User: How does a nanobody grip a surface where acidic and basic side chains crowd beside exposed nonpolar patches? That is the problem posed by this largely helical site on a bacterial DUF4145 domain-containing protein.

Target: MPRALVANTRGYIEKVVDQVNGCYEKGWFDGCAVMMRRLLETLIIECFEKHGIANKIKDTRNGDFLYLSELIGHTLKERAWNLGRNSKRALPILKAVGDQSAHSRRYNAHREDIDKLLPDFRTACQELLYIAGLK

Starting nanobody: QVQLQESGGGLVQAGGSLRLSCAASGITIDTYDLAWYRQTPGKQRERIAIITNFGVALYVDSVKGRFTISRDDAKNTMYLQMNSLIPEDTAVYYCNLYRDSTFKTEEFWGRGTQVTVSS

Structure prediction before any mutation:
């Protein structure tokens, strides 16, 4: 993930990207997949907040943000913005790979699993940053 | 009260097929990732297949091409089609519902169903 894509956006976004890159460089591909998933969750929330529609992604009972499956569902259906076809396809896949890495004791993500995702991950992050008014 | 009920297990000859079902009650499954796990005696429970709420299916290498996970959200049920069974597939199979965010997790388990593959 090029660091320049998130420079001067938000400190916590920059730190998450540093963790994605650090895990990748050290060969910690399960950690990489989990942090990529976390970045997507964060960026989605930023999009809804920027557009004043964050209530669509909150549990009405307690005000907490919804689960990631619901965040992605809302993001794909939202009419306030346009995601490219590749990004729409990539979000569910990126979540699925991150979930597998986070929750399977014997699953180990390989470099190839991450490398297949990186172009679409970068594109999805670029689009979400633009939608959130951060780039 | 959330309950997950597996069915369709049993004894089968090597090369045979079984179809497992997991019916959920007390919850709707449409926003959960659904998974099948299996456990052999003396070993840790292993996730072998997952299907996300968006229909993305992933498998461990040992079952790829032989097993198919599916979901029918209208029936609140998920399935595991198991083909070309081998004795190494003998295990207790559990269904699992899962969803999370950065700060919270929700997970439910079935009671398990035995699958035994004879040589």
């Amino acid at each position: 993930m090029p660091r320049a894509l998130v420079a001067n956006t938000r400190g916590y976004i920059e730190k998450v990207v540093d963790q994605v890159n650090g895990c990748y460089e050290k060969g910690w591909f399960d950690g990489c997949a989990v942090m990529m998933r976390r970045l997507l969750e964060t960026l989605i929330i930023e999009c809804f907040e920027k557009h004043g529609i964050a209530n669509k992604i909150k549990d009405t009972r307690n005000g907490d943000f919804l689960y990631l499956s619901e965040l992605i569902g809302h993001t794909l259906k939202e009419r306030a913005w346009n995601l490219g076809r590749n990004s729409k396809r990539a979000l569910p896949i990126l979540k699925a790979v991150g979930d597998q890495s986070a929750h399977s004791r014997r699953y180990n993500a390989h470099r190839e699993d991450i490398d297949k995702l990186l172009p679409d991950f970068r594109t999805a992050c670029q689009e979400l940053l633009y939608i959130a008014g951060l780039k | 009260q959330v309950q997950l009920q597996e069915s369709g297990g049993g004894l089968v000859q090597a090369g045979g097929s079984l179809r497992l079902s997991c019916a959920a009650s007390g919850i709707t499954i449409d926003t959960y990732d659904l998974a099948w796990y299996r456990q052999t005696p003396g070993k840790q429970r292993e996730r072998i297949a997952i299907i996300t709420n968006f229909g993305v299916a992933l498998y461990v290498d040992s079952v790829k091409g032989r097993f198919t996970i599916s979901r029918d959200d209208a029936k609140n049920t998920m399935y595991l089609q198991m083909n070309s069974l081998i004795p190494e597939d003998t295990a207790v199979y559990y269904c699992n519902l899962y969803r999370d965010s950065t700060f919270k997790t929700e997970e439910f388990w079935g009671r398990g169903t035995q699958v035994t593959v004879s040589s």

Model: It has to make up for the water it strips from charged groups while fitting the shape between them. All structures and verdicts on binding here come from computation, not measurement. Each candidate is made from and compared with the parent, the best design so far. Numbering is sequential along each chain, with no antibody scheme.

User: What does F54->V + T102->S + K104->R do to the nanobody?

Model: It is predicted to impair binding. In CDR2, binder F54 lies against target S69, I72, G73, L76 and P92, whereas valine reaches only the last two. Both CDR3 replacements preserve their contacts, with target E41 at position 102 and target F65 and Y67 at 104. The missing ring is the likeliest cause, though it is not isolated.

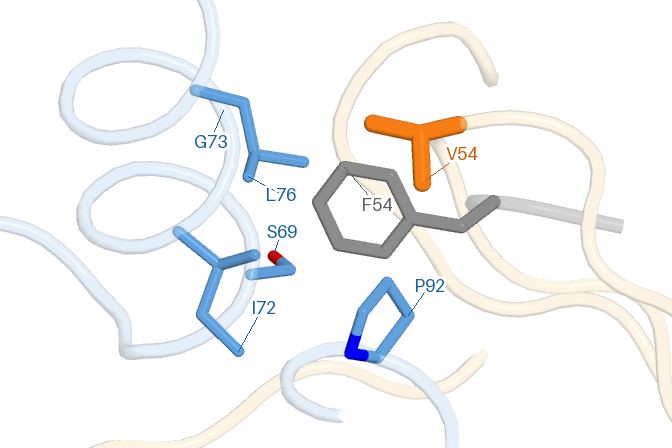
F54->V beside target S69, I72, G73, L76 and P92, with the old side chain gray, the new one orange and target residues blue. In every panel, a dashed line is a polar contact in that particular model; the text counts only contacts that most of the models share.

User: And R99->I + E106->M?

Model: A large predicted loss. Both CDR3 residues rest on target Y67 in the parent, and binder R99 forms a salt bridge with target E70. Isoleucine cannot supply that charge, which may contribute, but the candidate has no reliable placement from which to read new contacts.

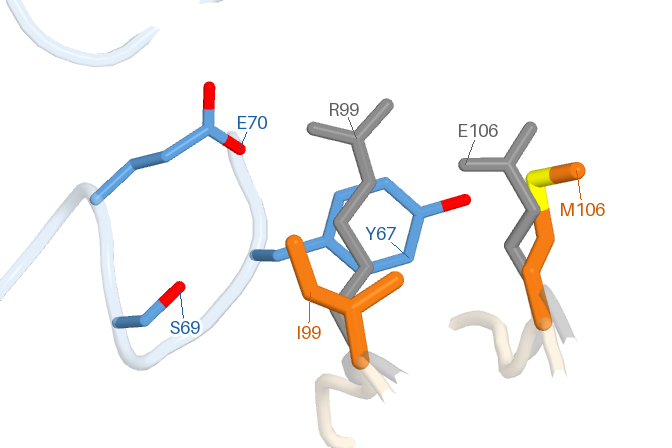
R99->I + E106->M near target Y67, S69 and E70.

User: How about F54->L + Y98->F?

Model: The pair is predicted to be deleterious. Leucine replaces the ring lying across the target's helices, and phenylalanine removes the hydroxyl from CDR3's Y98, a residue that touches and hydrogen-bonds to target H103. Either could matter, and the modelled complex is too uncertain to say more.

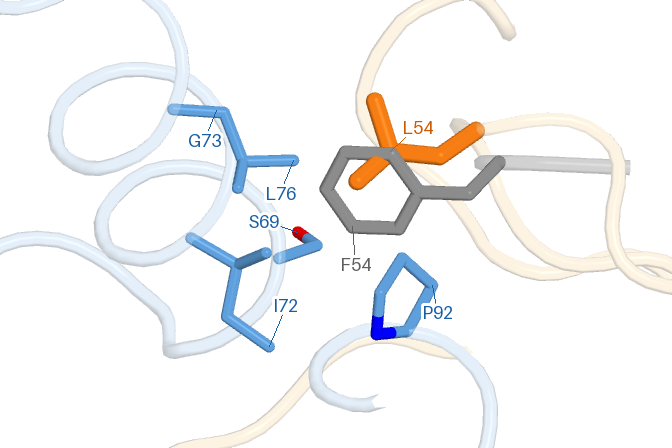
F54->L among target S69, I72, G73, L76 and P92.

User: What happens with D33->E alone?

Model: Binding is predicted to suffer. Binder D33, in CDR1, pairs with target K95 while sitting close to the acidic target D99. Glutamate keeps the charge but carries it one carbon farther out. Its position is unresolved, so it is only an inference that the extra reach upsets this balance of attraction and repulsion.

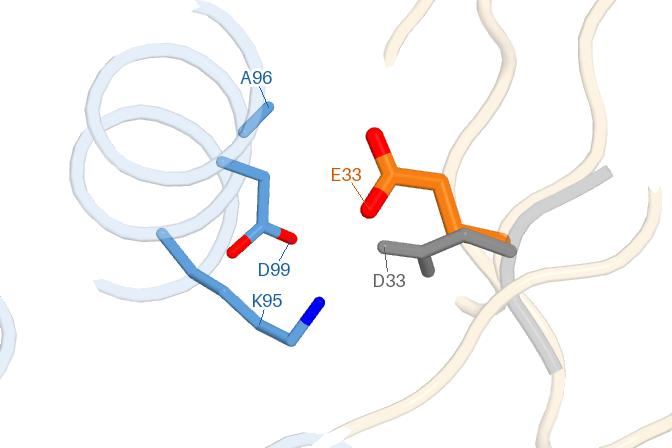
D33->E near target K95, A96 and D99.

User: And S101->Q?

Model: This edit is predicted to be strongly deleterious. The CDR3 serine only grazes target E41, L66, Y67 and L68, yet with glutamine no dependable docking emerges. Perhaps the loop has little room here: a residue with light contacts is not necessarily free to grow.

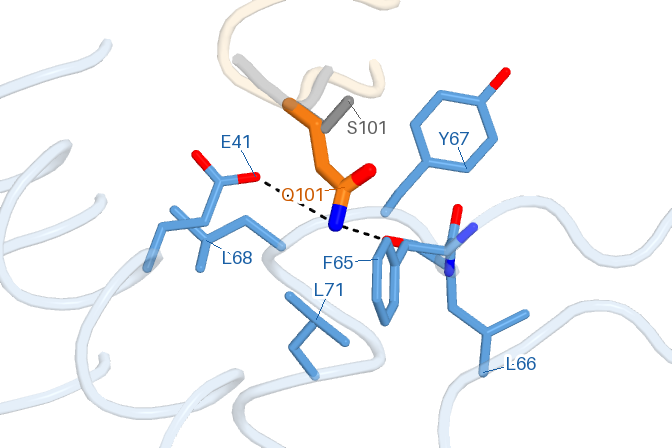
S101->Q beside target E41, F65, L66, Y67 and L68.

User: What about T31->I + Y98->F + E107->G?

Model: Together they are predicted to impair binding severely. In the parent, CDR1's T31 makes a backbone hydrogen bond to target S69 and leans on target E70, and binder Y98 bonds to target H103. CDR3's E107 has no lasting contact, although glycine there could loosen the loop. The new arrangement is uncertain, and no single edit can be blamed.

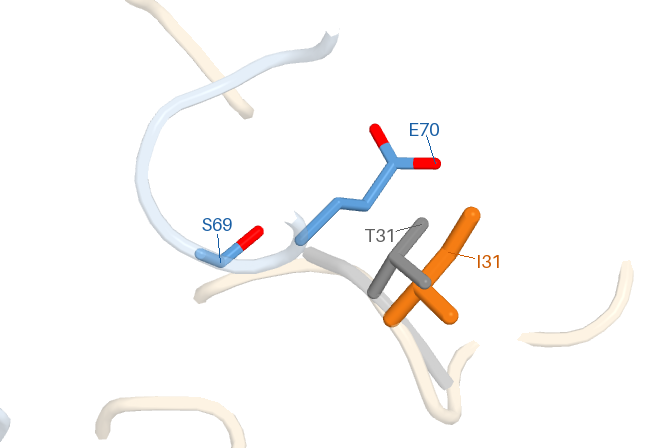
T31->I near target S69 and E70.

User: What does L58->Y give?

Model: A predicted gain, and this candidate replaces the starting design as parent. Tyrosine at this CDR2 position sits against target A96 and Q100, as leucine does, while binder V56 loses touch with target P92. The ring may cover the helix better, but the contacts do not clearly explain the gain.

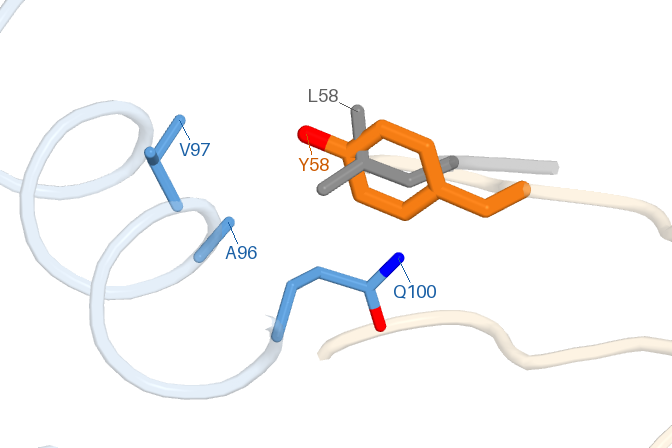
L58->Y against target A96, V97 and Q100.

User: From that parent, what about I50->F + S101->D + K104->H?

Model: The predicted loss is large. CDR2's I50 only brushes target Q100, and binder S101 lies lightly by the target segment around Y67. Binder K104 rests on that tyrosine and hydrogen-bonds to the backbone of target F65. Added bulk, a new acid near target E41 or the loss of lysine's reach could each hurt, and there is no trustworthy structure to decide among them.

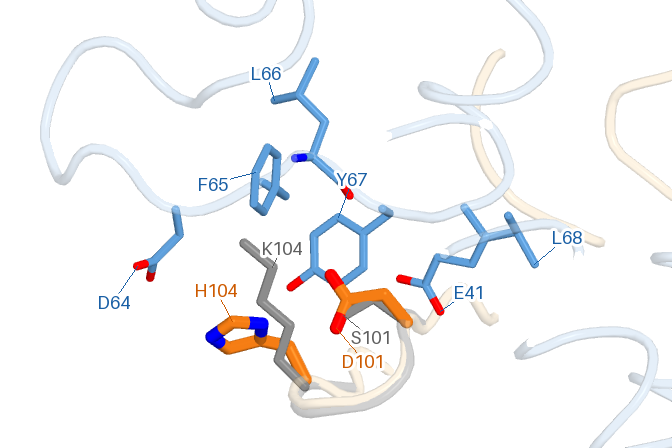
S101->D + K104->H near target E41, D64, F65 and Y67.

User: And D100->E + T102->E?

Model: These CDR3 edits are predicted to be highly deleterious. Binder E100 retains aspartate's salt bridge to target R37, backbone pairing with target L68 and hydrogen bond to target H103, still near the like charge of target D99. Binder E102 gains a salt bridge to target R38, but gives up one of threonine's hydrogen bonds to target E41 and puts a negative charge beside it. That trade may be unfavorable in this parent, though the edits are not separated.

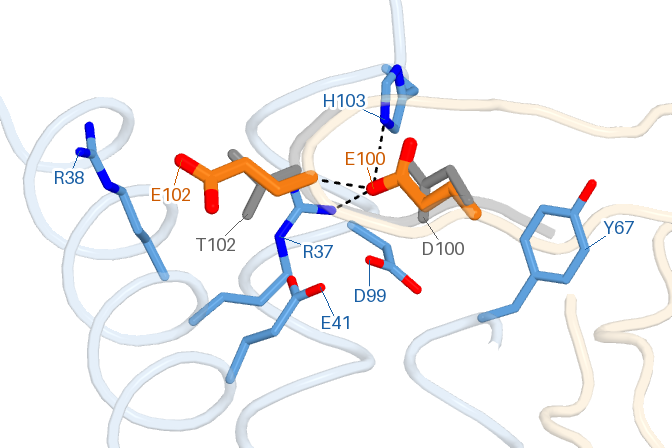
D100->E + T102->E among target R37, R38, E41, D99 and H103.

User: What comes of D30->S + Y58->V + D100->E?

Model: It is predicted to improve binding greatly, and all three edits pass into the new parent. Binder V58 keeps target A96 and Q100 and adds target Y107. Binder E100 holds its polar partners and now also presses against target H103. Position 30, in CDR1, has no steady contact before or after.

Elsewhere, framework R47 gains packing and a backbone hydrogen bond with target Q100, while framework K43 nears the like-charged target R106. Binder T31 loses its hold on target S69 and E70, and binder Y98 stops packing against target H103. This suggests that the nanobody settles differently, with no one edit earning the credit.

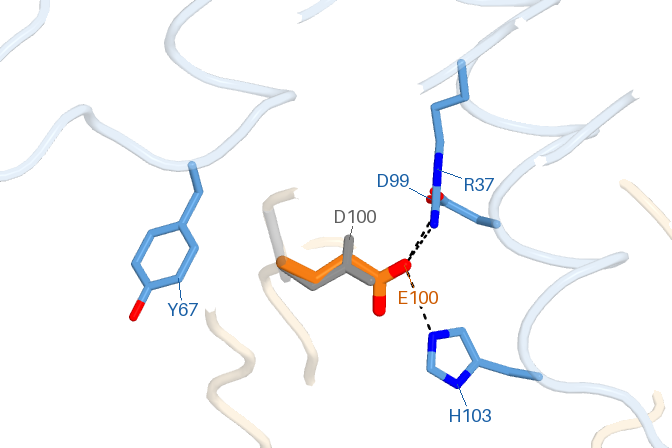
D100->E beside target R37, Y67, D99 and H103.

User: What does T102->E do by itself on this parent?

Model: It brings a large predicted loss. Binder T102 hydrogen-bonds to target E41 through both backbone and side chain. Glutamate would replace the hydroxyl with a charge that repels that partner, a plausible cost in this setting, although the candidate cannot be placed with confidence.

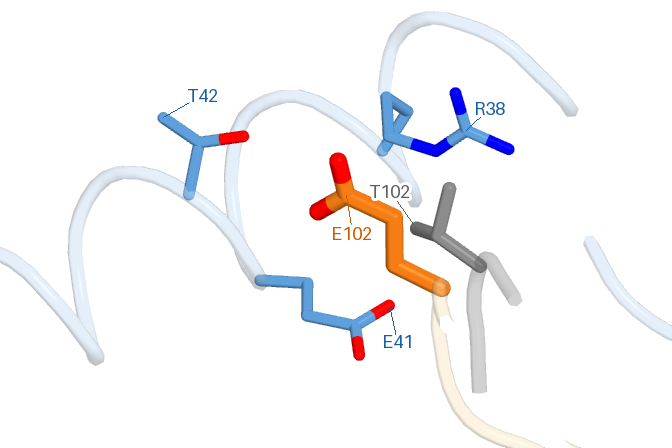
T102->E near target R38, E41 and T42.

User: And R99->A?

Model: That is predicted to be deleterious. Alanine still touches target Y67, but the salt bridge to target E70 disappears, as does the hydrogen bond from binder K104 to the backbone of target F65. The arginine seems both to supply a matching charge and to steady the loop.

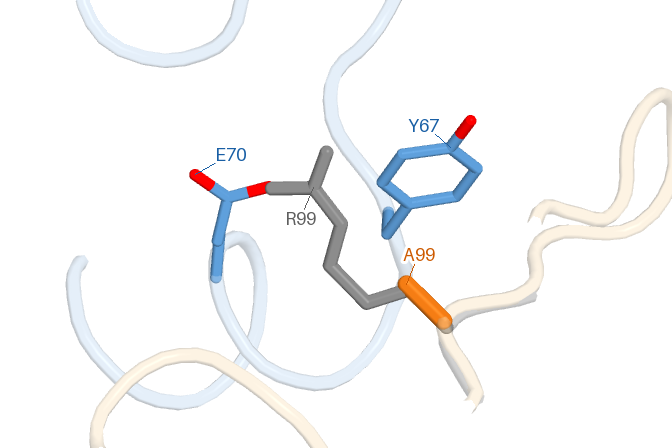
R99->A beside target Y67 and E70.

User: How does D33->E + V56->L + T102->R fare?

Model: Binding is predicted to be greatly impaired. The edits lengthen the acid paired with target K95, enlarge the CDR2 valine nestled against target P92, I93 and A96, and remove the hydroxyl bonded to target E41. No credible geometry shows what replaces these contacts. D33->E is unfavorable alone in the starting design, so it may contribute here.

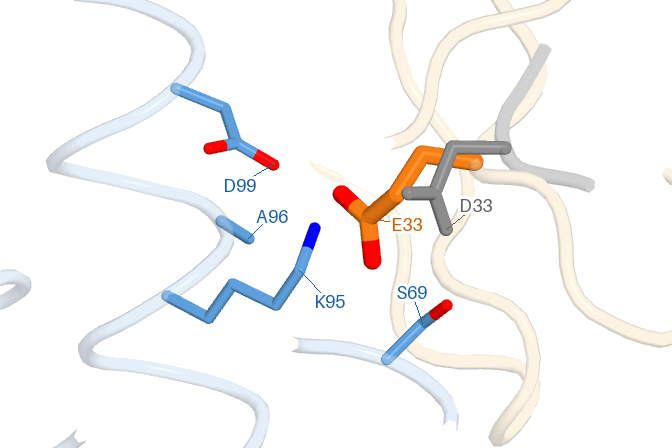
D33->E near target S69, K95, A96 and D99.

User: What about T31->I alone?

Model: It is predicted to be neutral, so the parent stays. Threonine and isoleucine alike merely skim target S69, which may be why the swap matters little. Binder S101 loses its packing against target Y67 at no evident cost.

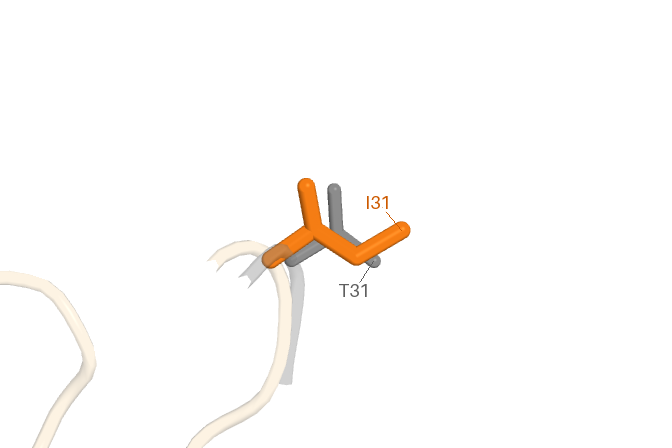
T31->I, with no target residue near enough to draw.

User: And F54->S + E100->L?

Model: The result is a predicted loss. Binder S54 keeps only target P92, letting go of target S69, I72 and G73. Binder L100 retains the backbone pairing with target L68 but loses target R37 and H103, and binder S101 slips off target Y67. Removing the charge near target D99 apparently does not make up for all this, though each edit's share is unknown.

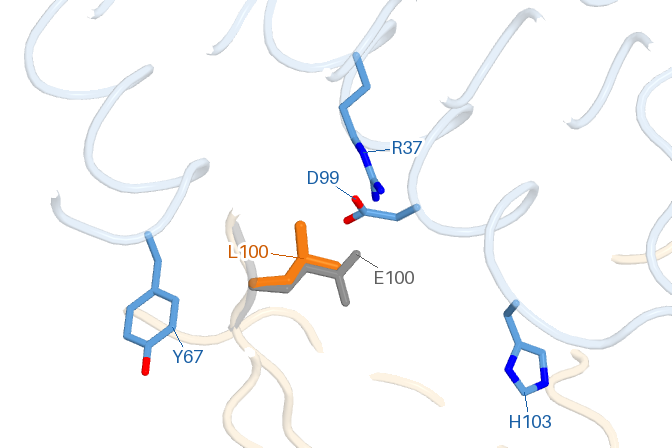
E100->L among target R37, Y67, D99 and H103.

User: What happens with T31->I + T102->E?

Model: The combination is predicted to be beneficial and becomes the parent. Binder E102 forms a salt bridge with target R38 and packs against both it and target E41. The backbone hydrogen bond to E41 survives, despite the lost hydroxyl and the neighboring like charges. Binder I31 still hardly meets target S69, and framework E46 loses a salt bridge to target R106.

On the same parent, T31->I alone is predicted to be neutral and T102->E alone strongly deleterious. The gain therefore belongs to the pair, and the contacts do not explain why.

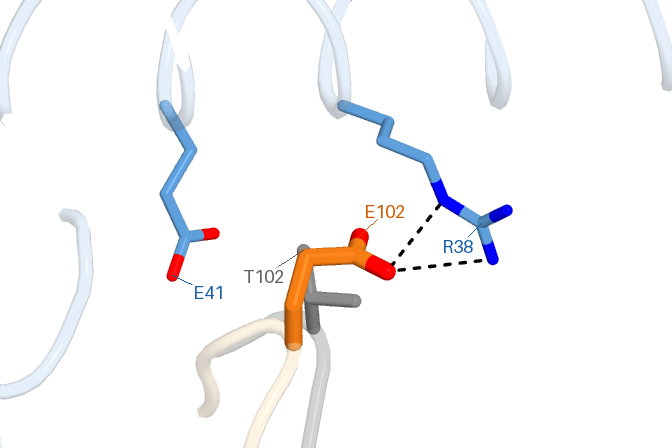
T102->E beside target R38 and E41.

User: And V58->L + Y98->F + E106->K?

Model: This candidate is predicted to impair binding. Binder L58 keeps valine's contacts with target A96, V97 and Q100, and binder K106 stays on target Y67. Binder F98 still touches target D99 but lacks the hydrogen bond that tyrosine makes to it in this parent. Framework R47 also loses its grip on target Q100. Either missing interaction could account for the decline.

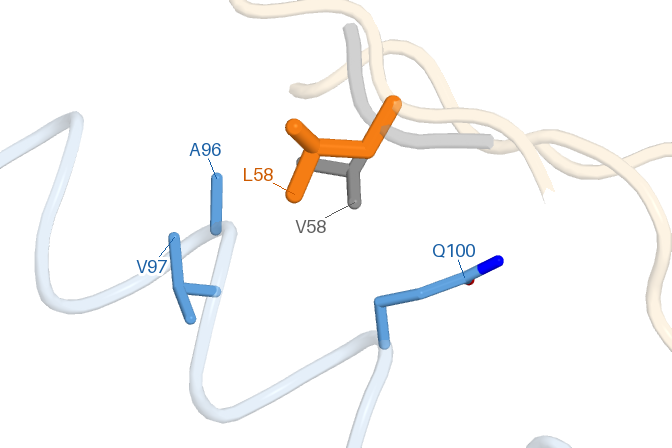
V58->L against target A96, V97 and Q100.

User: Which design is best overall, and what does this target want?

Model: The best carries D30->S + T31->I + L58->V + D100->E + T102->E. Its interface is confidently modelled, and it is predicted to bind far better than the start.

Its sequence: QVQLQESGGGLVQAGGSLRLSCAASGITISIYDLAWYRQTPGKQRERIAIITNFGVAVYVDSVKGRFTISRDDAKNTMYLQMNSLIPEDTAVYYCNLYRESEFKTEEFWGRGTQVTVSS

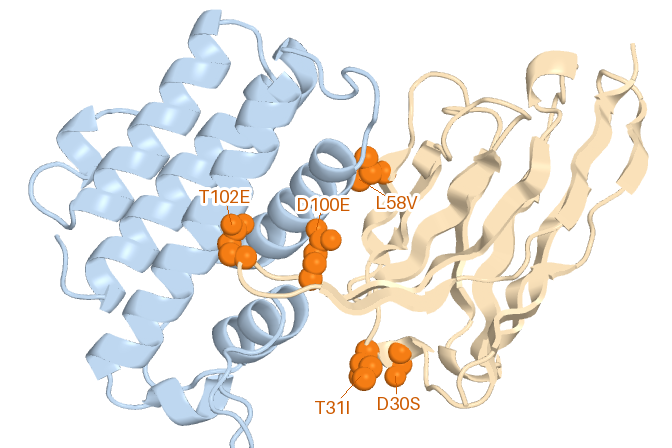
The whole final complex, with the target pale blue, the binder pale orange and side chains that differ from the start as orange spheres.

The predictions favor a polar CDR3 matched to the target's charges: arginine at 99 for target E70, an acid at 100 for target R37 and H103, and tyrosine at 98 to hydrogen-bond with target D99. A small S101, along with binder K104 and E106, surrounds target Y67. Position 102 suits threonine facing target E41, while glutamate reaching target R38 is favored only alongside binder I31.

In CDR2 they favor nonpolar packing, with phenylalanine at 54 over target I72, G73 and P92, and valines at 56 and 58 around target A96, although 58 also accepts tyrosine in an earlier parent. In CDR1, the short aspartate at 33 suits target K95.

They argue against lengthening binder residues 33 or 101 and stripping the charge from 99. Less directly, through combined edits, they also disfavor shrinking 54, making 100 nonpolar or removing the hydroxyl at 98.